The binder covers a patch of a bacterial nitroreductase domain-containing protein where short helices present side chains, and a strand and its neighboring loops offer backbone hydrogen bonds. It is a helical minibinder of 66 residues, with a tail that lies along that strand. Nothing here is measured in an experiment: all structures and binding effects are computed predictions.

Target sequence: MTARQADHPIDALFLNRHSPRAFTTEEIPQAELLTLMEAARWAPSASNTQPARLAWGRRGEAEFQTIAGLLVPGNRIWAERAAALVVVASQAEKEGAALTWHAFDAGAAWMSLALQAHLRGWVAHAMGGFDKEAAVQALHLPAGHALHCVVAIGRQGPAETLPEHQRPREMPNSRRPLSEVAGHGRFL

Starting binder: QYKTGEELLESNAPYMTPKQRAEAEAFYAKASAEIKAEGGYSEEELQAKIIEALIKEFDRMAGNHD

Predicted structure:
């Protein structure tokens, strides 16, 4: 059962990719995770400045535990069971000059990762709820960089492993009609 | 299934730092007082509204990109 219906005939990839919270215990091989991050590497960026930066860890690694410990409680309770966690950041300046579109470009990298994950049978869920100050220290974020999200990656598992109030959210959600978001010749 | 806002808060407590717990407890106290001041709720309705407010705040802090 799905609540999602497209207004126009788009590829099922864009309709079916979603962000569940429940994972199986299946591990992700390192080569597989690198493949997902390779897709992120190929995202376009302003003037090809390639500002996206990734820090990652797989479940069972100290690096994963470091990232999981940064998550707010509402995220940690489910995302600590992911097969991997990937922190998305971007270079906000280079040689004293702002990279104005760095956050926009990081968004493209995140979505490229998520689409590649879906095409390979993984699920990916981005969340903003983590301790940014602690992340700067724990992940050694360079000066002039900005943090954006943590991505939880795994094989989708049964919703029953989640806290009861989170289980309904495993249903793919809907979007506003295209007519509410895309204006002909002007913003709405 | 939570029957009270306090049960929901306590279920999340193992995942909180002391600072996060203090902030959650402050939010809980404020939300509970505001909802009680609206009046006209049975105890069951009151707790349901408190639970809804807590879930909404936890969701805001979680920042999930569903």
């Amino acid at each position: 059962m799905t609540a999602r219906q497209a207004d126009h005939p788009i590829d099922a990839l864009f309709l079916n990719r979603h962000s569940p919270r429940a994972f199986t215990t299946e591990e992700i091989p390192q080569a597989e995770l690198l493949t997902l991050m390779e897709a992120a590497r190929w995202a376009p960026s302003a003037s090809n400045t390639q500002p996206a930066r990734l820090a990652w860890g797989r479940r069972g690694e100290a690096e994963f535990q470091t990232i999981a410990g940064l998550l707010v409680p509402g995220n940690r309770i489910w995302a600590e069971r992911a097969a991997a966690l990937v922190v998305v950041a971007s270079q906000a300046e280079k040689e004293g000059a702002a990279l104005t579109w760095h956050a926009f470009d990081a968004g493209a990298a995140w979505m490229s990762l998520a689409l590649q994950a879906h095409l390979r049978g993984w699920v990916a869920h981005a969340m903003g709820g983590f301790d940014k100050e602690a992340a700067v220290q724990a992940l050694h974020l360079p000066a002039g960089h900005a943090l954006h999200c943590v991505v939880a990656i795994g094989r989708q598992g049964p919703a029953e492993t989640l806290p009861e109030h989170q289980r309904p959210r495993e249903m793919p959600n809907s979007r506003r009609p295209l007519s509410e978001v895309a204006g002909h010749g002007r913003f709405l | 299934q939570y029957k009270t806002g306090e049960e929901l808060l306590e279920s999340n407590a193992p995942y909180m730092t002391p600072k996060q717990r203090a902030e959650a407890e402050a939010f809980y106290a404020k939300a509970s007082a505001e909802i009680k001041a609206e009046g006209g709720y049975s105890e069951e309705e009151l707790q349901a509204k408190i639970i809804e407010a807590l879930i909404k705040e936890f969701d805001r802090m979680a920042g999930n990109h569903d």

At the start, binder residues Y15, M16 and Q20 gather around target P73, while binder I55 and D59 meet target H165 and R169. Binder residues 62 to 66 run alongside target residues 125 to 129. Each round makes swaps in the working design, the best binder so far, and is compared with it.

## Round 1: Y2H and N64Y

Together, Y2H and N64Y are expected to hurt binding, so the starting binder stays. The variant cannot be placed reliably on the target, leaving only the old contacts as evidence. Binder Y2 only grazes the surface, whereas N64 hydrogen-bonds to target R21, N75 and H125. A bulky ring could disrupt that polar network, although the effects of the two swaps cannot be separated.

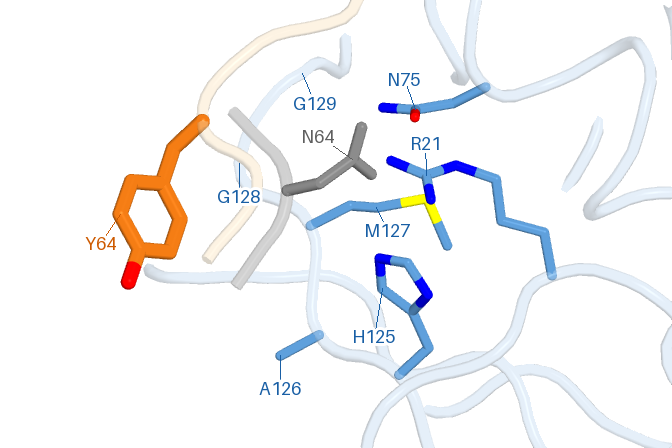
N64Y is overlaid on the earlier design's pose near target R21, N75 and H125, with the old side chain gray, the new one orange and target residues blue. These views use one predicted model apiece and draw its polar contacts as dashes; the text goes by what most predictions agree on, which may be fewer bonds.

## Round 2: N12Y and A62N

With N12Y and A62N, predicted affinity increases, and both enter the working design. Binder N12 hardly reaches target P73, but tyrosine lies against P73, G74, I77 and H165 and hydrogen-bonds to H165. Binder N62 keeps alanine's backbone hydrogen bonds to target N75 and G129 and adds contact with G74 and N75. The broader packing probably helps, though either swap could contribute.

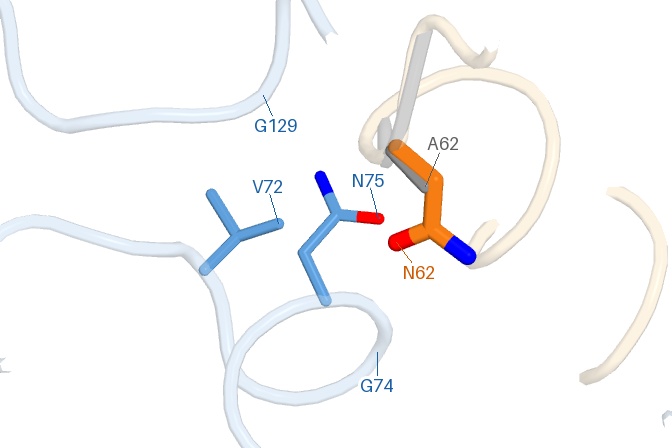
A62N is shown beside target V72, G74, N75 and G129.

## Round 3: L8F and Q20V

The pair L8F and Q20V is predicted to boost binding and is carried forward. Binder F8 rests against target H165, which leucine only brushes, while V20 touches target P73 as glutamine does. An aromatic ring is a good partner for the flat face of histidine, which may explain the pair's gain.

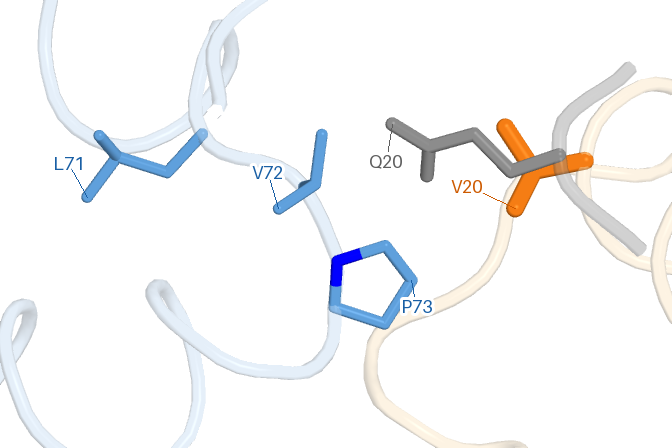
Q20V appears with target L71, V72 and P73.

## Round 4: Y12F, V20H and N62E

Combining Y12F, V20H and N62E leaves predicted affinity about the same, and none is kept. Binder F12 loses the hydrogen bond to target H165 but packs against that residue, suggesting that the ring matters more than the hydroxyl. Binder H20 and E62 preserve their predecessors' contacts, while N64 loses its hydrogen bond to target R21.

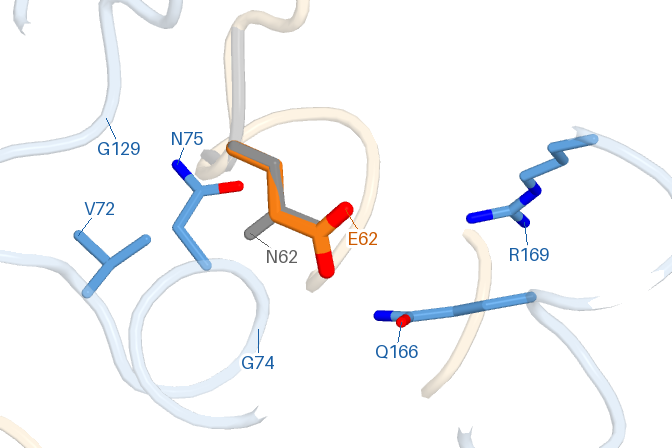
N62E is drawn with target G74, N75, G129 and R169.

## Round 5: N62D

On its own, N62D scores far below the working design and is dropped. Aspartate makes the same local contacts as asparagine, but the rest of the tail rearranges. Binder H65 loses its hydrogen bonds to target S19 and A126 and gains contact with M127, while binder D66 picks up target H125 and N173.

One plausible reading is that a charge held close to the backbone is poorly accommodated here and unsettles the tail. Charge alone seems insufficient, since the longer glutamate is tolerated in the combination of round 4.

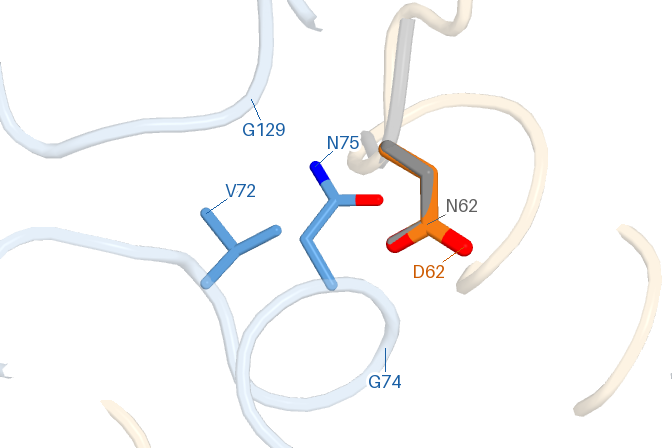
N62D sits among target V72, G74, N75 and G129.

## Round 6: V20Y

V20Y is expected to enhance affinity, and it joins the working design. Valine contacts only target P73; tyrosine covers V72 as well and hydrogen-bonds to the backbone of D131. Elsewhere, binder K19 gains a salt bridge to target D131, and binder M61 meets target V72. Tyrosine appears to suit this site because its ring covers nonpolar surface while its hydroxyl can reach exposed backbone.

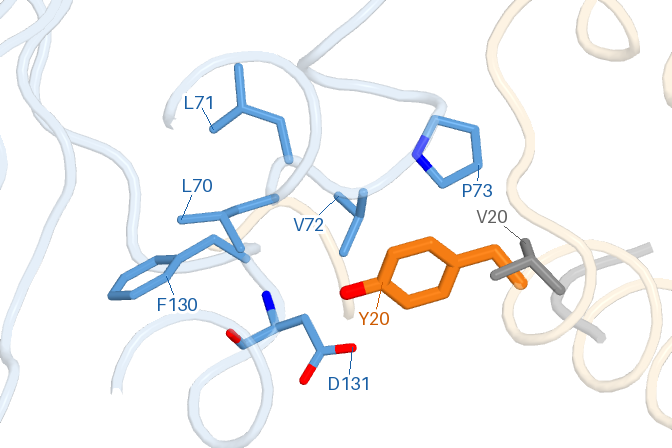
V20Y is shown with target V72, P73 and D131.

## Round 7: Y15W and I55M

Predicted affinity decreases with Y15W and I55M, so neither is retained. Binder W15 meets target P73, R76, I77 and E80, as tyrosine does, and adds a hydrogen bond to E80. Binder M55 still touches target H165, and binder Y12 gains packing there. These contacts do not explain the loss: an added hydrogen bond need not mean a better design.

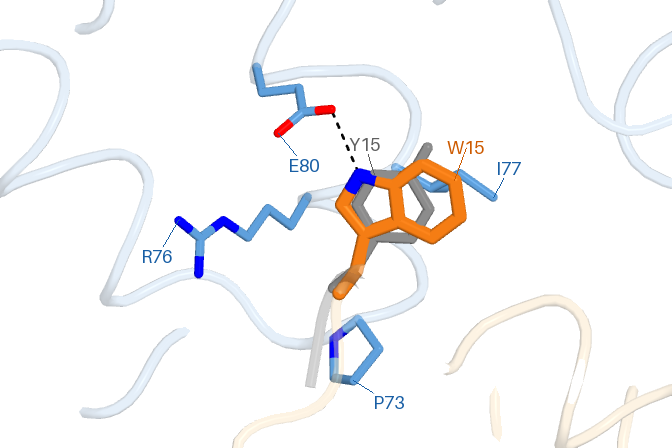
Y15W appears beside target P73, R76, I77 and E80.

## Round 8: M16V and N62Y

M16V with N62Y is predicted to diminish binding sharply, and the working design stands. No trustworthy model of this complex emerges. Valine may fall short of target P73, which binder M16 contacts, and tyrosine may be too bulky beside target G74 and N75. Either or both could be responsible.

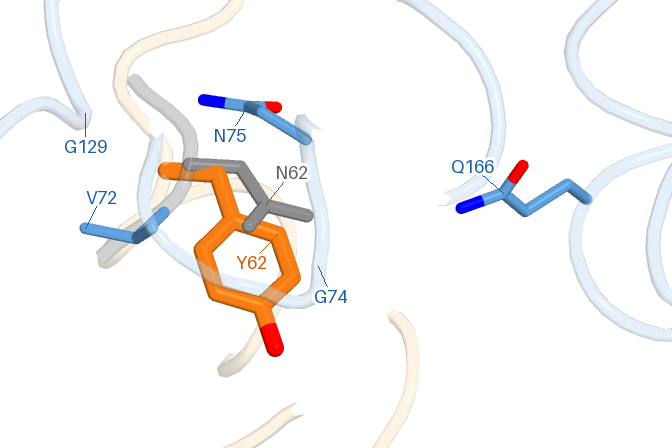
N62Y is drawn near target V72, G74, N75 and G129.

## Round 9: Y20N and D66N

A variant carrying Y20N and D66N scores about level with the working design and is not adopted. Binder N20 keeps contact with target P73 but gives up V72 and the hydrogen bond to D131. Binder N66 loses the salt bridge to target R21, while its backbone still bonds to R175. The lost contacts leave the level result unexplained, and they caution against treating Y20 as essential.

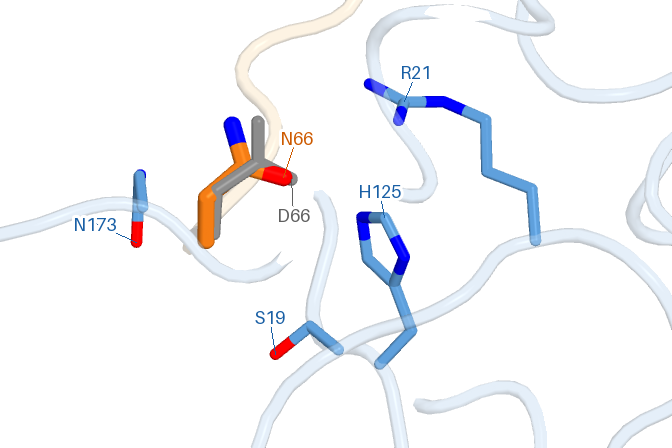
D66N is shown with target S19, R21, H125 and N173.

## Round 10: Y15M and Y20R

Y15M and Y20R together are expected to reduce affinity, so both tyrosines stay. Binder M15 touches the same target residues as Y15. Binder R20 keeps only target P73, and contacts from binder Q1 and M61 also disappear. Since N20 sheds similar contacts in round 9 without a net penalty, the cause may lie in arginine's charge or the missing ring at position 15.

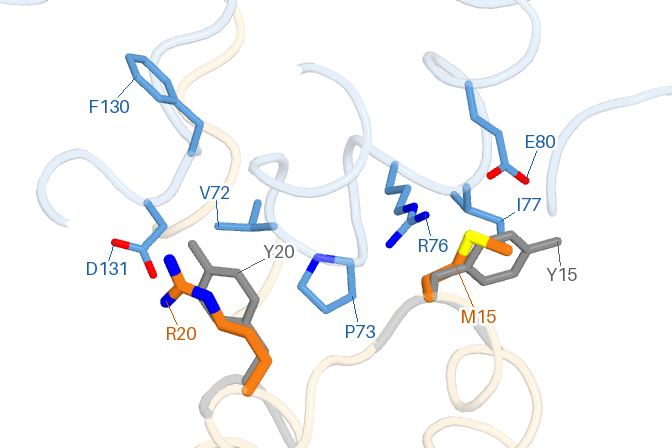
Y20R and Y15M appear with target V72, P73, R76, I77, E80 and D131.

## Round 11: N62A and H65S

N62A and H65S make little difference to predicted binding, and the working design is unchanged. Binder A62 gives up packing against target G74 and N75 but retains its backbone hydrogen bonds. Binder S65, like histidine, bonds through its backbone to target S19 and A126. Both positions seem to work mainly through the main chain, which small residues supply equally well.

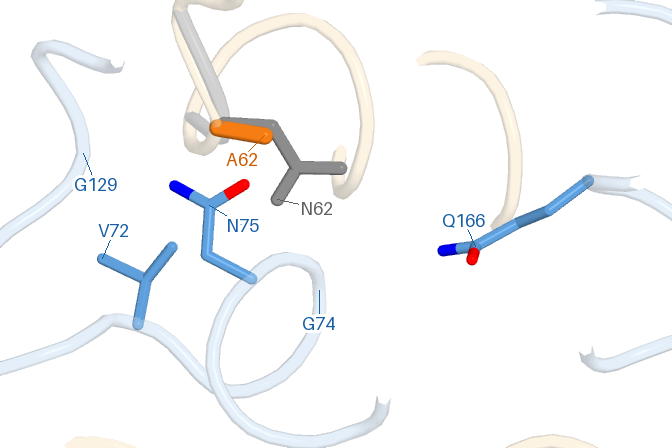
N62A lies near target V72, G74, N75 and G129.

## Round 12: M61L, N62A and G63L

The combination of M61L, N62A and G63L scores above the working design and replaces it. Binder L63 keeps glycine's backbone hydrogen bond to target G128 and now packs against that residue too. Binder L61 has less contact with target V72 than methionine, and A62 holds its backbone bonds. Meanwhile, binder Y20 gains contact with target L71 and a hydrogen bond to the backbone of L70. The new packing is a plausible source of the gain, but no swap is tested alone.

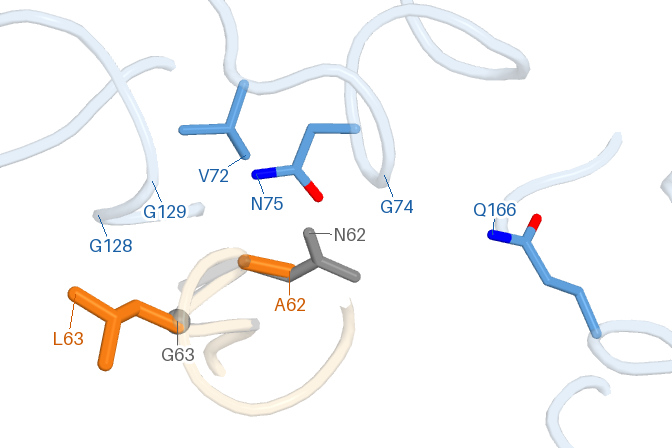
N62A and G63L are shown with target G74, N75, G128 and G129.

## Round 13: F8Q

F8Q is expected to hurt binding, so phenylalanine remains. Glutamine makes only glancing contact with target H165, and a new contact between binder F58 and target P73 apparently does not compensate. This single swap supports the idea from round 3 that a ring at position 8 is useful.

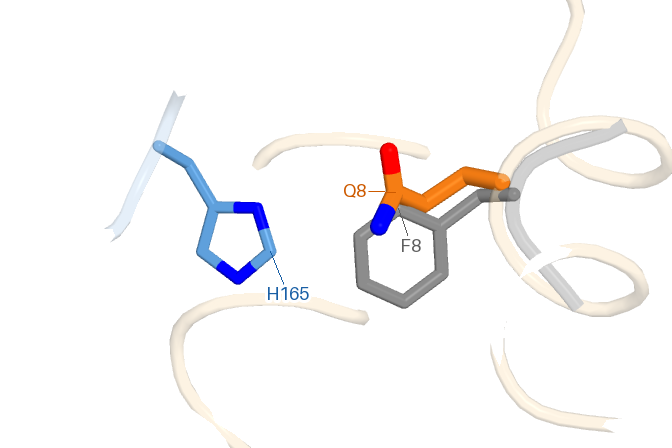
F8Q is drawn next to target H165.

## Round 14: D59Q

Predicted affinity holds roughly steady with D59Q, which is not kept. Glutamine rests against target R169 in place of aspartate's salt bridge, and binder D66 now pairs with that arginine. The replacement may compensate, or the original bridge may contribute little.

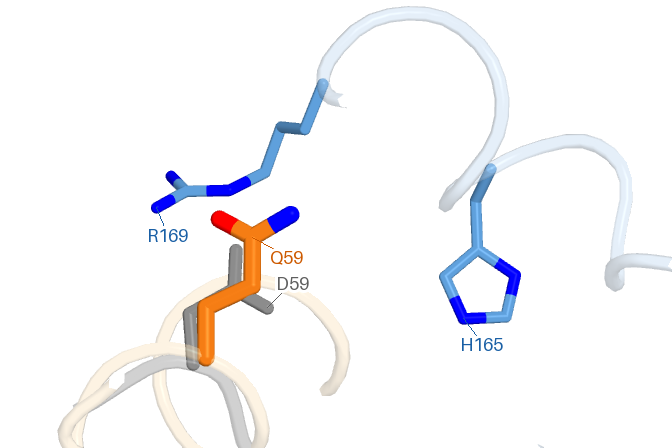
D59Q appears with target H165 and R169.

## Round 15: Q1Y and D66E

With Q1Y and D66E, expected binding is essentially unchanged, and neither swap is adopted. Binder Y1 has less contact with target E164 than glutamine does. Binder E66 makes a salt bridge to target R21, absent from the current working design's model, and adds a backbone hydrogen bond to N173. The swaps may offset each other, or polar contacts at a chain end may gain little in competition with water.

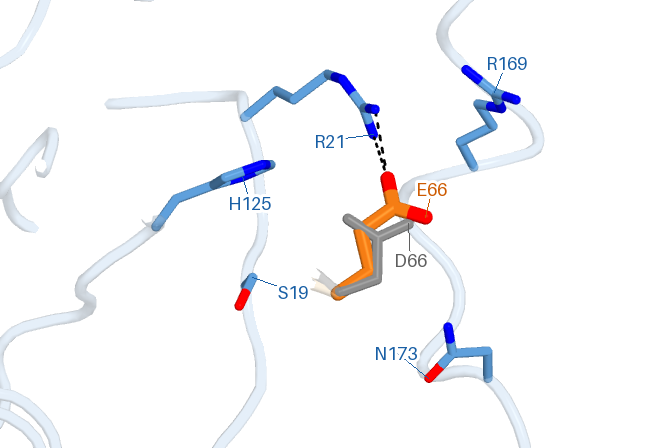
D66E is shown near target R21, R169 and N173.

## What the target asks of a binder

The best design overall comes from round 12. It carries L8F, N12Y, Q20Y, M61L and G63L, scores far above the start in predicted binding, and has a confidently modelled interface.

Final binder: QYKTGEEFLESYAPYMTPKYRAEAEAFYAKASAEIKAEGGYSEEELQAKIIEALIKEFDRLALNHD

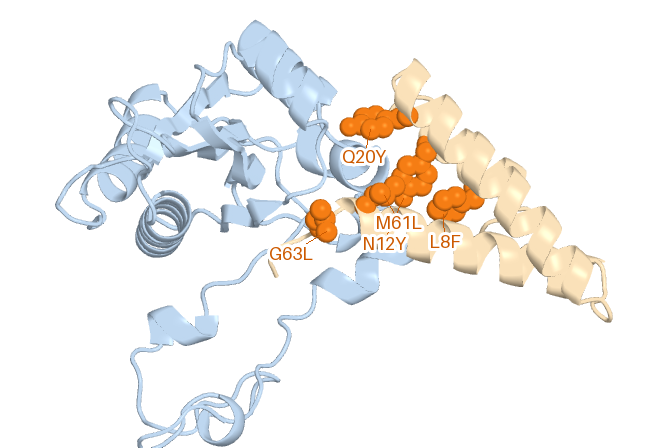
The final complex shows the target in pale blue and the binder in pale orange, with side chains that differ from the start as orange spheres.

The predictions favor aromatic side chains around target P73 and H165: phenylalanine at binder position 8, a ring at 12 that spans both residues, and tyrosine over valine at 20, where it also reaches target backbone. Binder Y15, M16 and I55 are best kept, although the evidence comes only from paired swaps.

In the tail, the predictions favor preserving the backbone hydrogen bonds of binder positions 62, 63 and 65, along with the polar network of N64. Alanine or asparagine suits position 62, and leucine at 63 belongs to the best combination. Positions 1, 59, 65 and 66 appear tolerant of the side chains tried, and individual salt bridges seem to matter little. The clearest things to avoid are aspartate at 62 and glutamine at 8, with tyrosine at 62 or 64 also suspect.